# Nanobody variants against a DUF2867 domain protein

The surface this nanobody covers is built from helices, strands and connecting loops, with aromatic, aliphatic and polar side chains spread among them. It belongs to a DUF2867 domain-containing protein from Rhodobacterales, and the sequence used may be a single domain of that protein.

Target sequence: MPDVIRSTLPPEAAIHAKCAPGDFLDCYSCKSSLGVEEAAAQAFQMPGWASALMTLRNKLVAPLGLKTGTTEEELTPSAFPITFQRENEVQYGLDDSHLNFRITLLRKDGRIYMSTWVHVNNLVGRAYLTLIMPFHVLIVRDGVARVARAG

Starting nanobody (VHH, 124 residues): EVQLVESGGGVVQPGGSLRLSCAASGFTISDYNMYWYRQAAGIERELIASIFDDGNTNYVDSVKGRFTISRDNSENTMYLQMNSLRAEDTGLYYCAAVEVSLGLFPFFFGKVYWGQGTLVTVSS

Co-folded model of the target and the binder:
Amino acid sequence: MPDVIRSTLPPEAAIHAKCAPGDFLDCYSCKSSLGVEEAAAQAFQMPGWASALMTLRNKLVAPLGLKTGTTEEELTPSAFPITFQRENEVQYGLDDSHLNFRITLLRKDGRIYMSTWVHVNNLVGRAYLTLIMPFHVLIVRDGVARVARAG
Amino acid sequence: EVQLVESGGGVVQPGGSLRLSCAASGFTISDYNMYWYRQAAGIERELIASIFDDGNTNYVDSVKGRFTISRDNSENTMYLQMNSLRAEDTGLYYCAAVEVSLGLFPFFFGKVYWGQGTLVTVSS
Repeated sequence: MPDVIRSTLPPEAAIHAKCAPGDFLDCYSCKSSLGVEEAAAQAFQMPGWASALMTLRNKLVAPLGLKTGTTEEELTPSAFPITFQRENEVQYGLDDSHLNFRITLLRKDGRIYMSTWVHVNNLVGRAYLTLIMPFHVLIVRDGVARVARAG
Repeated sequence: EVQLVESGGGVVQPGGSLRLSCAASGFTISDYNMYWYRQAAGIERELIASIFDDGNTNYVDSVKGRFTISRDNSENTMYLQMNSLRAEDTGLYYCAAVEVSLGLFPFFFGKVYWGQGTLVTVSS
């Protein structure tokens, strides 16, 4: 089993400038030789079980005329614009009416750190974050484990 | 088919104004968060303005007070009003759209749709 550990995000990470009291910030890390962009590509892969559920959902809604943009096959690399980048750090994310989020990949001392920052903008955003938290932890730890296995 | 088409770019003197448009087809912009990005030569794209499905807006500090993002839901078009333009505002301006509340997890939001960009040149 890869050694994925819950970690403190190194203080040089750019996201610390955005953090405010009450914001969500977590971090998981592993040993890895990958660069940060390759690590992000590994971490953002959807687990097979989640992909199957999304496929089933799309099939169930297709009779309603809802189109899913299958022309662009990957949901992970193009789903989140880069919001900050330097040699050993890349940050992805978006602002939304309910919450703002950023995902950081940072390389330091032979380790890859993956962090999620969330600023909640309203009660709907807080309810969403609370409800998805257990799934978030599972998905993030799986993503970091995948980074560890790849390098 | 989802499509975003920017227009309104051009050459303008410092202190001048331009209004950029982003016409959307294939989706209803009121169901999406909409964004303007700017890319100067040799630099990564920079988010400069956002307008959310609830109508709230956000700006980076370098454009606050000078740029105004807006949308016209009846024309399915987003705008960026750029005033008091400076040489450092020169760049390629892209609009982007992201469907609100698609994913069960923070990492699995839906697609980001991009326009092709419109060039803004501020020259003295």

Every structure and outcome here is a model's prediction, untested by experiment. Residues are numbered sequentially along each chain, not by an antibody scheme. Each round makes substitutions in the current lead, the best binder so far, beginning with the starting design.

## Round 1: Tyr35→Trp + Phe105→Tyr

Binder Tyr35, in CDR1, rests against target Leu94 and hydrogen-bonds to the backbone of target Asp95. Binder Phe105, in CDR3, only grazes target His136 and Ile139.

The pair is predicted to make the nanobody a looser binder than the current lead, which stays. No reliable pose emerges. Losing the Tyr35 hydroxyl may cost its hydrogen bond, but the two effects cannot be separated.

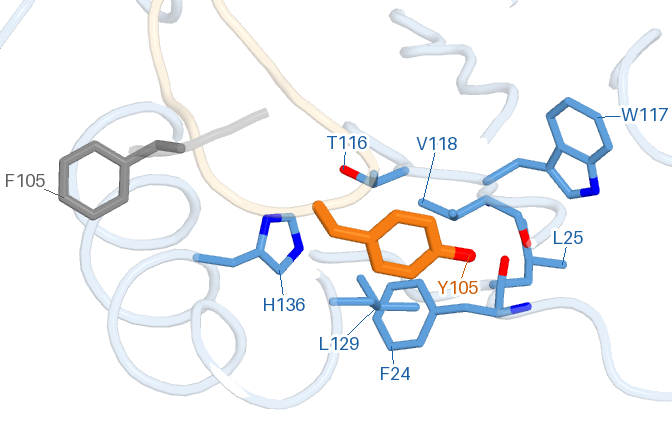
Phe105→Tyr overlaid on the earlier pose, with the old side chain gray, the new one orange, and target residues including Trp117, Leu129 and His136 blue. These views use one predicted model apiece and draw its polar contacts as dashes; a bond that most other predictions lack is treated as absent in the text.

## Round 2: Asn33→Arg + Phe105→Gly

In CDR1, Asn33 hydrogen-bonds to target Asp96, while binder Phe105 brushes target His136 and Ile139.

Computed binding strength seems lower than for the current lead, so neither substitution is kept. The variant cannot be placed with confidence. Arginine complements aspartate in charge but may be too long here, and glycine may slacken CDR3.

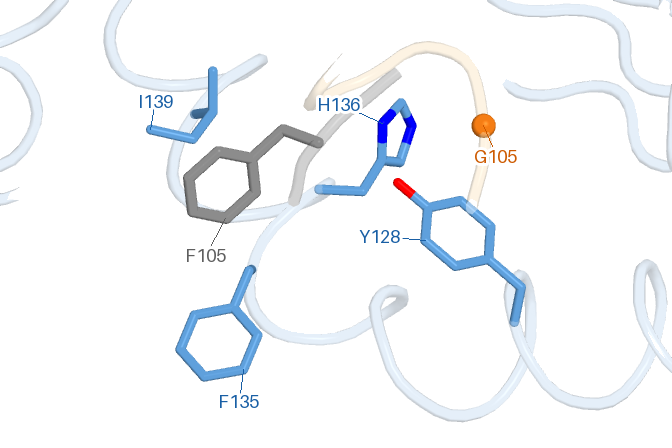
Phe105→Gly overlaid on the earlier pose, with target Tyr128, Phe135, His136 and Ile139.

## Round 3: Gly103→Lys + Pro106→Asp

Both positions lie in CDR3. The Gly103 backbone hydrogen-bonds to target Tyr128, and Pro106 makes glancing contact with target Phe80.

The short version for this pair: much better predicted binding. The variant becomes the current lead.

The pose shifts. Binder Asp106 hydrogen-bonds to target His136 and fits against it and neighboring Ile132 and Ile139. The binder's backbone bond to target Arg57 passes from Leu102 to Lys103, and binder Ser101 gains hydrogen bonds to target Asp96 and Tyr128. Binder Asn58 and Phe107 release target Asp95 and Ile139, respectively. Removing proline may let the loop reseat while aspartate gives the histidine a polar partner, though neither substitution is tested alone.

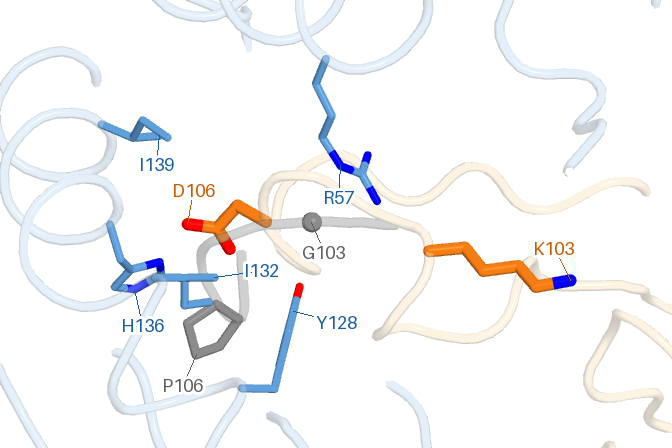
Pro106→Asp + Gly103→Lys, with the two binders overlaid beside target Arg57, Tyr128, Ile132, His136 and Ile139.

## Round 4: Ser101→Gly + Leu104→Tyr

In CDR3, Ser101 hydrogen-bonds to target Asp96 through both side chain and backbone. Its backbone and that of binder Leu104 also bond to target Tyr128.

With both substitutions logged, modelled affinity is sharply worsened. The lead is unchanged.

In a shifted pose, binder Gly101 and Tyr104 merely skim target Lys67 and Phe80, respectively. Binder Leu102 leaves target Val124, and binder Phe105 leaves target Phe135 and Ile139. The lost hydrogen bonds probably help position this whole stretch.

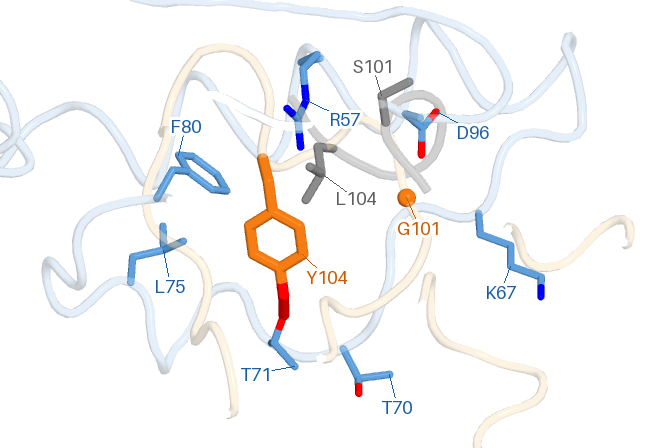
Ser101→Gly + Leu104→Tyr with target Arg57, Lys67, Phe80 and Asp96.

## Round 5: Phe105→Ile + Phe108→Leu

Binder Phe105 now lies against target Leu53, Phe135 and Ile139. Phe108, also in CDR3, sits among target Phe44, Ile103, Met114, His136, Ile139 and Val140.

After these substitutions, the binder is expected to gain affinity over the current lead. Both carry forward into the new lead.

Binder Ile105 meets target Ala50 and Met54, while binder Leu108 retains target Phe44, Ile103, Met114 and Val140. Binder Val98 and Leu104 both gain contact with target Phe80, and Leu104 also reaches target Phe101. In exchange, binder Asn33 stops packing against target Asp96, and hydrogen bonds disappear from binder Asp53 to target Ser97 and from the binder's Phe107 backbone to target Tyr128. Smaller hydrophobic side chains may let the loop settle more snugly.

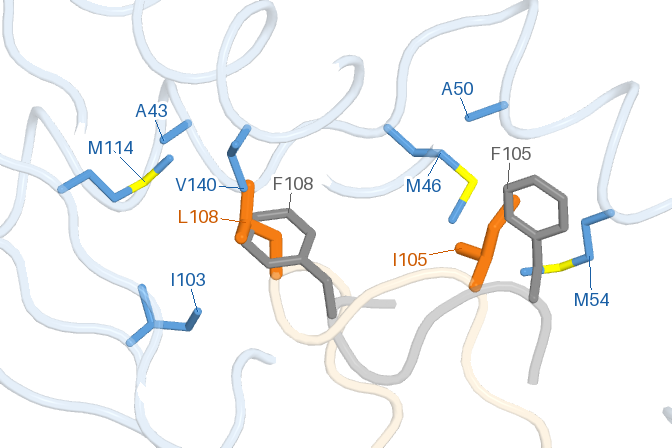
Phe108→Leu + Phe105→Ile with target Ala50, Met54, Ile103, Met114 and Val140.

## Round 6: Ser101→Arg + Asp106→Arg

Binder Ser101 hydrogen-bonds to target Asp96 and Tyr128. Binder Asp106 bonds to target His136 and touches target Ile139.

The two arginines likely make a far looser binder, by prediction, and the lead stands. The model finds no dependable pose. Long, positive side chains may not fit where short polar ones make close hydrogen bonds.

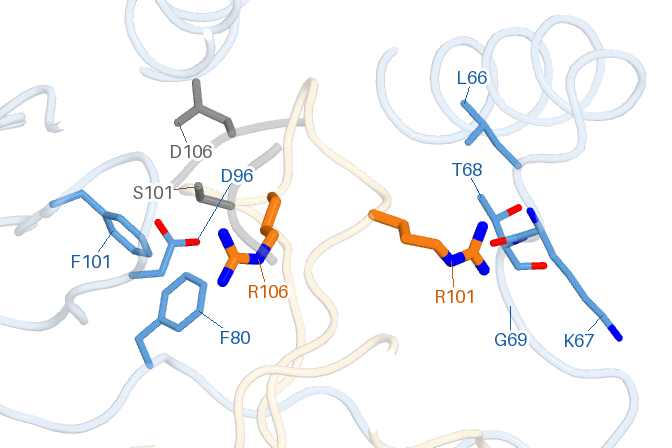
Asp106→Arg + Ser101→Arg overlaid on the earlier pose, with target Lys67, Phe80, Asp96 and Phe101.

## Round 7: Val98→Leu + Phe109→His

At the base of CDR3, Val98 contacts target Phe80 and Leu94. Farther along, Phe109 lies across target Phe44, Gln45, Met46, Pro47 and Ile139.

Predicted binding strength seems far lower than for the current lead, so the variant is set aside.

Binder Leu98 keeps the same partners. Binder His109 hydrogen-bonds to the target backbone at Phe44 and Gln45, but its packing shrinks to Phe44 and Met46. Binder Asp106 loses target His136, and binder Leu108 loses target Val140. The new polar bonds apparently do not repay the lost contacts, though the bulkier leucine may also contribute.

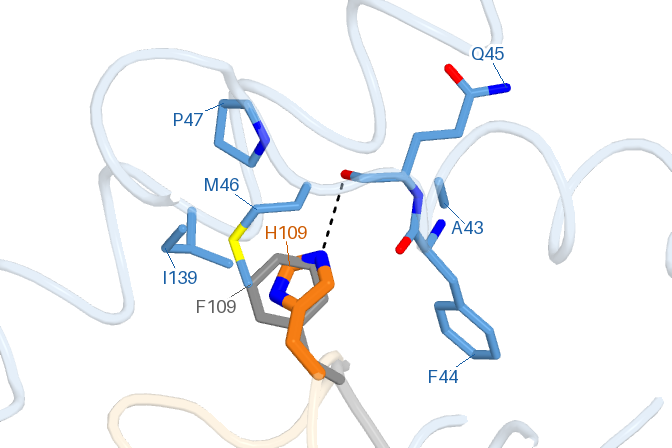
Phe109→His with target Phe44, Gln45, Met46, Pro47 and Ile139.

## Round 8: Phe52→His + Phe109→Asp

Phe52, in CDR2, leans on target Asp95 and Asp96. Binder Phe109 covers target Phe44 through Pro47 and Ile139.

In short, the prediction is much worse binding, and the lead holds. The bound arrangement is uncertain, but burying a carboxylate against the largely nonpolar patch around target Met46 would plausibly be costly.

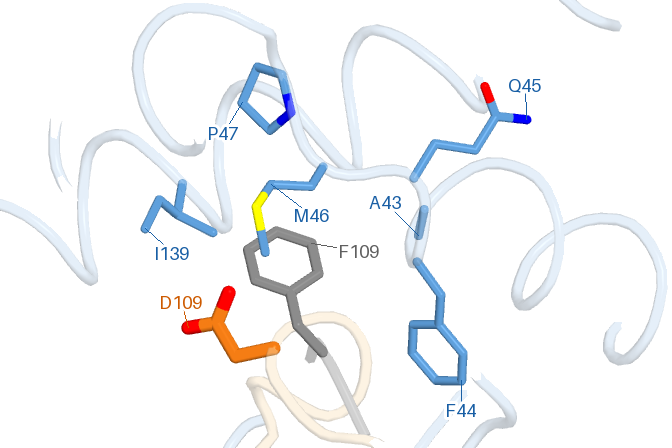
Phe109→Asp overlaid on the earlier pose, with target Phe44, Met46, Pro47 and Ile139.

## Round 9: Ile105→Leu + Asp106→Ile

Binder Ile105 touches target Ala50 and Met54, and binder Asp106 hydrogen-bonds to target His136.

The entry for this pair shows computed affinity greatly worsened. Neither substitution is retained, and no trustworthy pose results. Isoleucine cannot reproduce the aspartate's hydrogen bond, which may matter more than the altered branching next door.

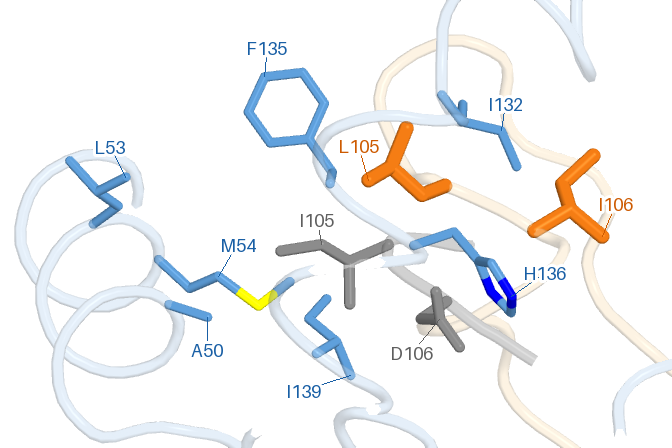
Ile105→Leu + Asp106→Ile with target Ala50, Met54, His136 and Ile139.

## Round 10: Ser101→Thr + Asp106→Gly

The side chains of binder Ser101 and Asp106 hydrogen-bond to target Asp96 and His136, respectively.

After this pair, the model anticipates a large loss in affinity, leaving the lead in place. New contacts cannot be read reliably. Threonine keeps a hydroxyl but adds a potentially crowding methyl group, while glycine removes the carboxylate; either could be responsible.

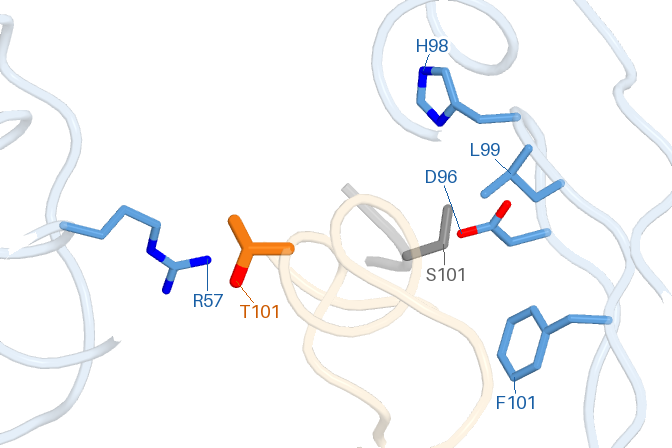
Ser101→Thr overlaid on the earlier pose, with target Arg57, Asp96, His98 and Leu99.

## Round 11: Asp54→Lys + Leu102→Thr

Asp54, in CDR2, hydrogen-bonds to target Ser97. Leu102, in CDR3, nestles among target His98, Val124 and Tyr128.

These substitutions are predicted to make the binder much looser than the current lead and are dropped.

Binder Lys54 finds no consistent partner, and binder Thr102 keeps only target Tyr128. Binder Ser101 loses its backbone bond to that tyrosine, although binder Val112 picks up target Ala79. Lost hydrogen bonds and reduced hydrophobic coverage probably both count.

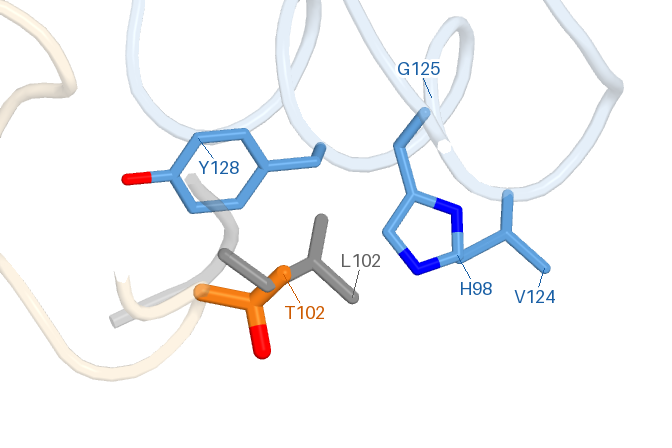
Leu102→Thr with target His98, Val124, Gly125 and Tyr128.

## Round 12: Leu102→Asn + Phe109→Gln

Binder Leu102 covers target His98, Val124 and Tyr128, while binder Phe109 spans target Phe44 through Pro47 and Ile139.

Modelled binding strength seems far below that of the current lead, which continues. The variant has no well-defined placement. Amides are probably poor replacements at these mostly hydrophobic sites because they must shed water to enter.

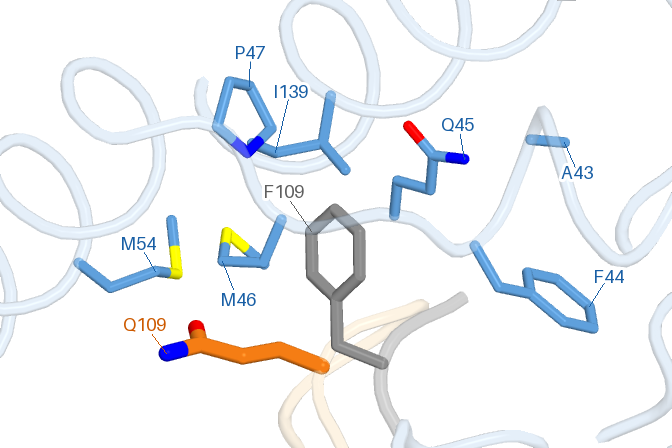
Phe109→Gln with target Phe44, Met46, Pro47 and Ile139.

## Round 13: Ser101→Pro + Phe107→Gly

Binder Ser101 bonds to target Asp96 and Tyr128. Phe107, in CDR3, occupies a pocket lined by target Leu99, Phe101, Ile103, Val118, Tyr128, Leu129 and Ile132.

The short version: much worse binding is expected, and the lead is kept. The pose is unresolved. Proline lacks serine's hydroxyl and backbone NH, and glycine would leave the pocket empty, so both are plausible causes.

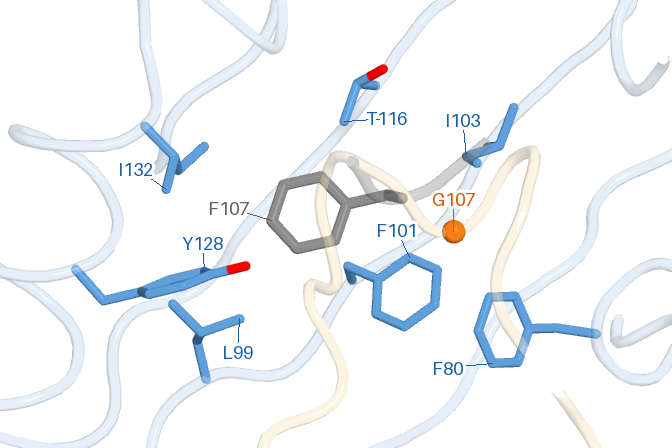
Phe107→Gly with target Leu99, Phe101, Ile103, Tyr128 and Ile132.

## Round 14: Val98→Leu + Leu108→Val

Binder Val98 meets target Phe80 and Leu94. Binder Leu108 reaches target Phe44, Ile103, Met114 and Val140.

Logged against the current lead, predicted affinity is severely worsened, so the pair goes no further. There is no credible pose to explain why. Both variants carrying binder Leu98 fare badly, hinting at limited room, and binder Val108 may be too short for its pocket.

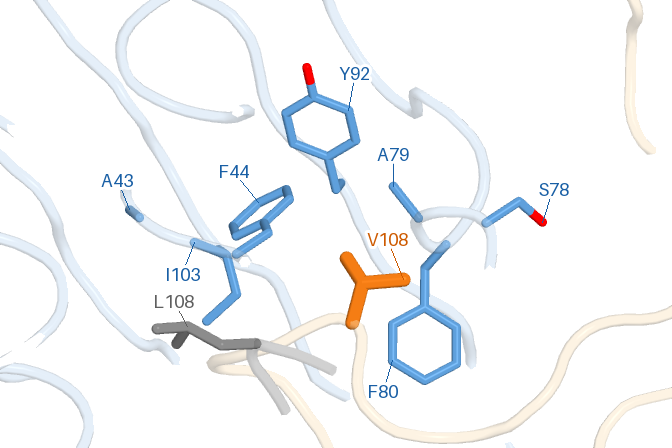
Leu108→Val overlaid on the earlier pose, with target Phe44, Phe80, Tyr92 and Ile103.

## Round 15: Asp106→Pro + Val112→Leu

Binder Asp106 engages target His136 and Ile139. Val112, late in CDR3, touches target Phe80.

After these substitutions, the binder is computed to lose a great deal of affinity. The lead remains, and the variant's contacts are uncertain. Restoring the starting proline removes the histidine's hydrogen-bond partner and may constrain the loop, consistent with round 3, though the leucine's share is unknown.

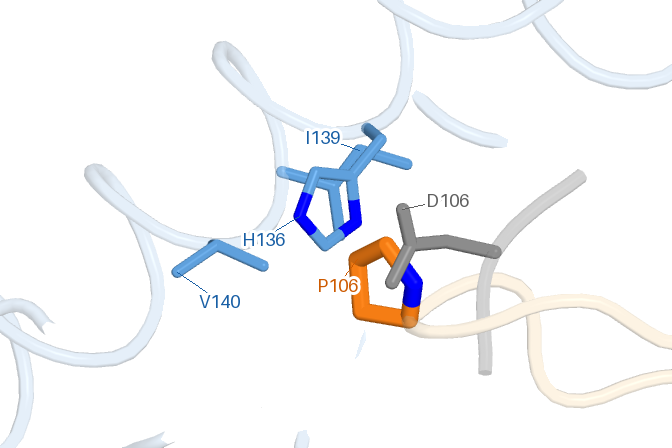
Asp106→Pro with target His136, Ile139 and Val140.

## Round 16: Phe107→Pro + Phe109→Asn

Binder Phe107 fills the pocket around target Phe101 and Tyr128, and binder Phe109 rests along target Phe44 through Pro47.

The pair is expected to make a far looser binder and is not adopted. No convincing complex is modelled. Removing both rings probably strips away much of the hydrophobic contact, and proline may also distort the backbone.

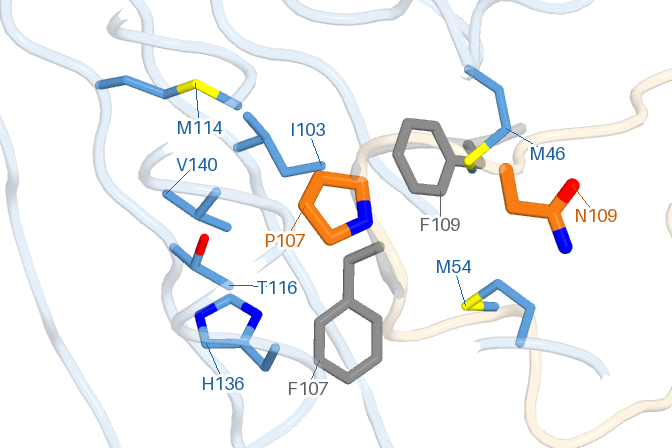
Phe107→Pro + Phe109→Asn with target Met46, Ile103, Met114, His136 and Val140.

## Round 17: Lys103→Trp + Ile105→Met

Binder Lys103 hydrogen-bonds through its backbone to target Arg57. Binder Ile105 sits against target Ala50 and Met54.

Computed binding strength seems much lower than for the current lead, which is retained.

Binder Trp103 keeps the backbone bond and adds target Lys67 and Gly69, while binder Met105 adds target Leu53 and Ile139. Binder Asp31 forms a salt bridge with target Lys67, and binder Asp53 bonds to target Ser97. However, the pose shifts: binder Leu104 leaves target Phe80 and Phe101, and binder Phe107 leaves target Tyr128. The contacts do not clearly explain so large a drop; central packing may be worth more than the additions.

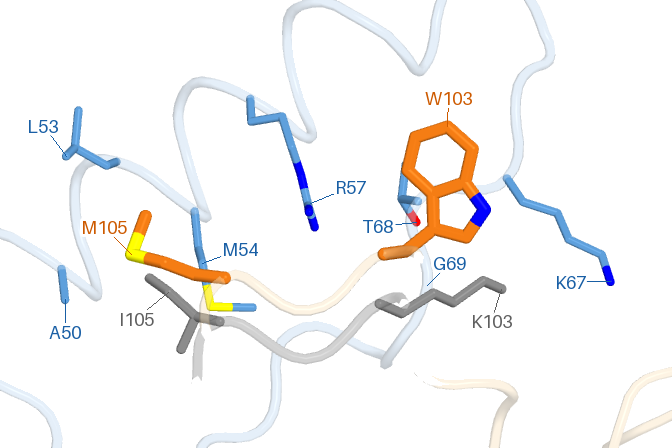
Ile105→Met + Lys103→Trp with target Ala50, Leu53, Met54, Arg57 and Lys67.

## Round 18: Leu102→Gly + Phe107→Gly

Binder Leu102 and Phe107 both contact target Tyr128, the former beside target Val124 and the latter beside target Phe101 and Ile132.

In brief, predicted binding is far worse, and the lead does not change. The model cannot settle on a pose. The glycines presumably remove packing and make the loop costlier to order.

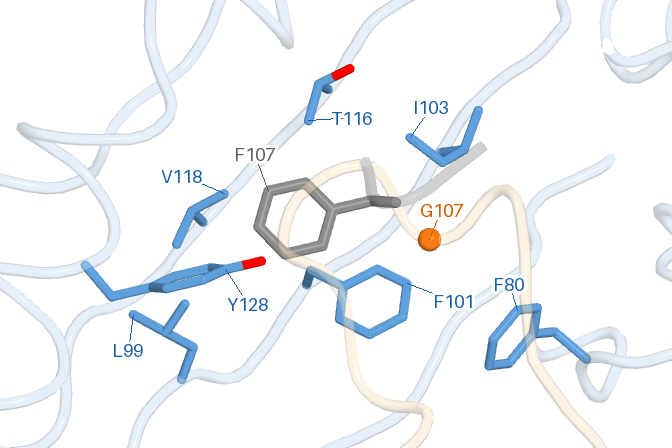
Phe107→Gly with target Phe80, Leu99, Phe101, Val118 and Tyr128.

## The highest-ranked design

The round 5 variant ranks best, carrying Gly103→Lys + Phe105→Ile + Pro106→Asp + Phe108→Leu. It is predicted to bind far better than the start, with moderate confidence in its modelled interface.

Final sequence: EVQLVESGGGVVQPGGSLRLSCAASGFTISDYNMYWYRQAAGIERELIASIFDDGNTNYVDSVKGRFTISRDNSENTMYLQMNSLRAEDTGLYYCAAVEVSLKLIDFLFGKVYWGQGTLVTVSS

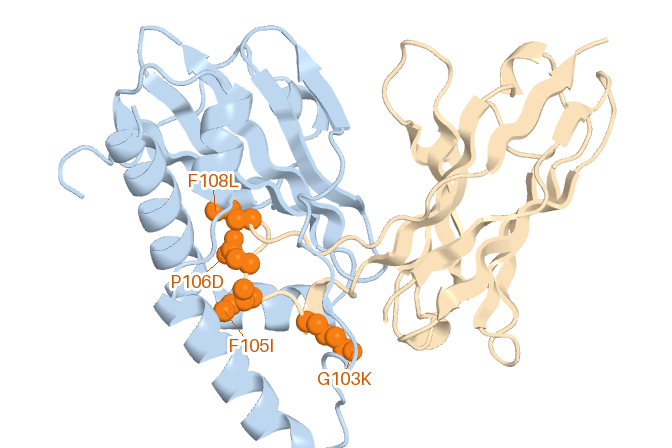
The whole final complex, with the target pale blue, the binder pale orange and side chains that differ from the start as orange spheres.

## What this target wants from a binder

The predictions favor a largely hydrophobic CDR3 held in place by short polar side chains. Because substitutions come in pairs, individual preferences remain inferences.

On the binder, the favored pattern has aromatic rings at 107, in the pocket around target Phe101 and Tyr128, and at 109, along target Phe44 through Pro47. Leucines at binder 102, 104 and 108, isoleucine at 105 and compact valine at 98 complete the packing. Binder Ser101 and Asp106 supply hydrogen bonds to target Asp96 and His136, while binder 103 engages target Arg57 through its backbone. Outside CDR3, binder Asn33, Tyr35, Phe52 and Asp54 hold target Leu94 through Ser97, and framework Tyr37 and Trp114 meet target Pro81.

The predictions disfavor replacing binder Ser101 or Asp106, putting polar residues at 102 or 109, and removing the ring at 107. Even conservative changes in size can fare poorly, and added contacts appear not to help when central CDR3 packing is lost.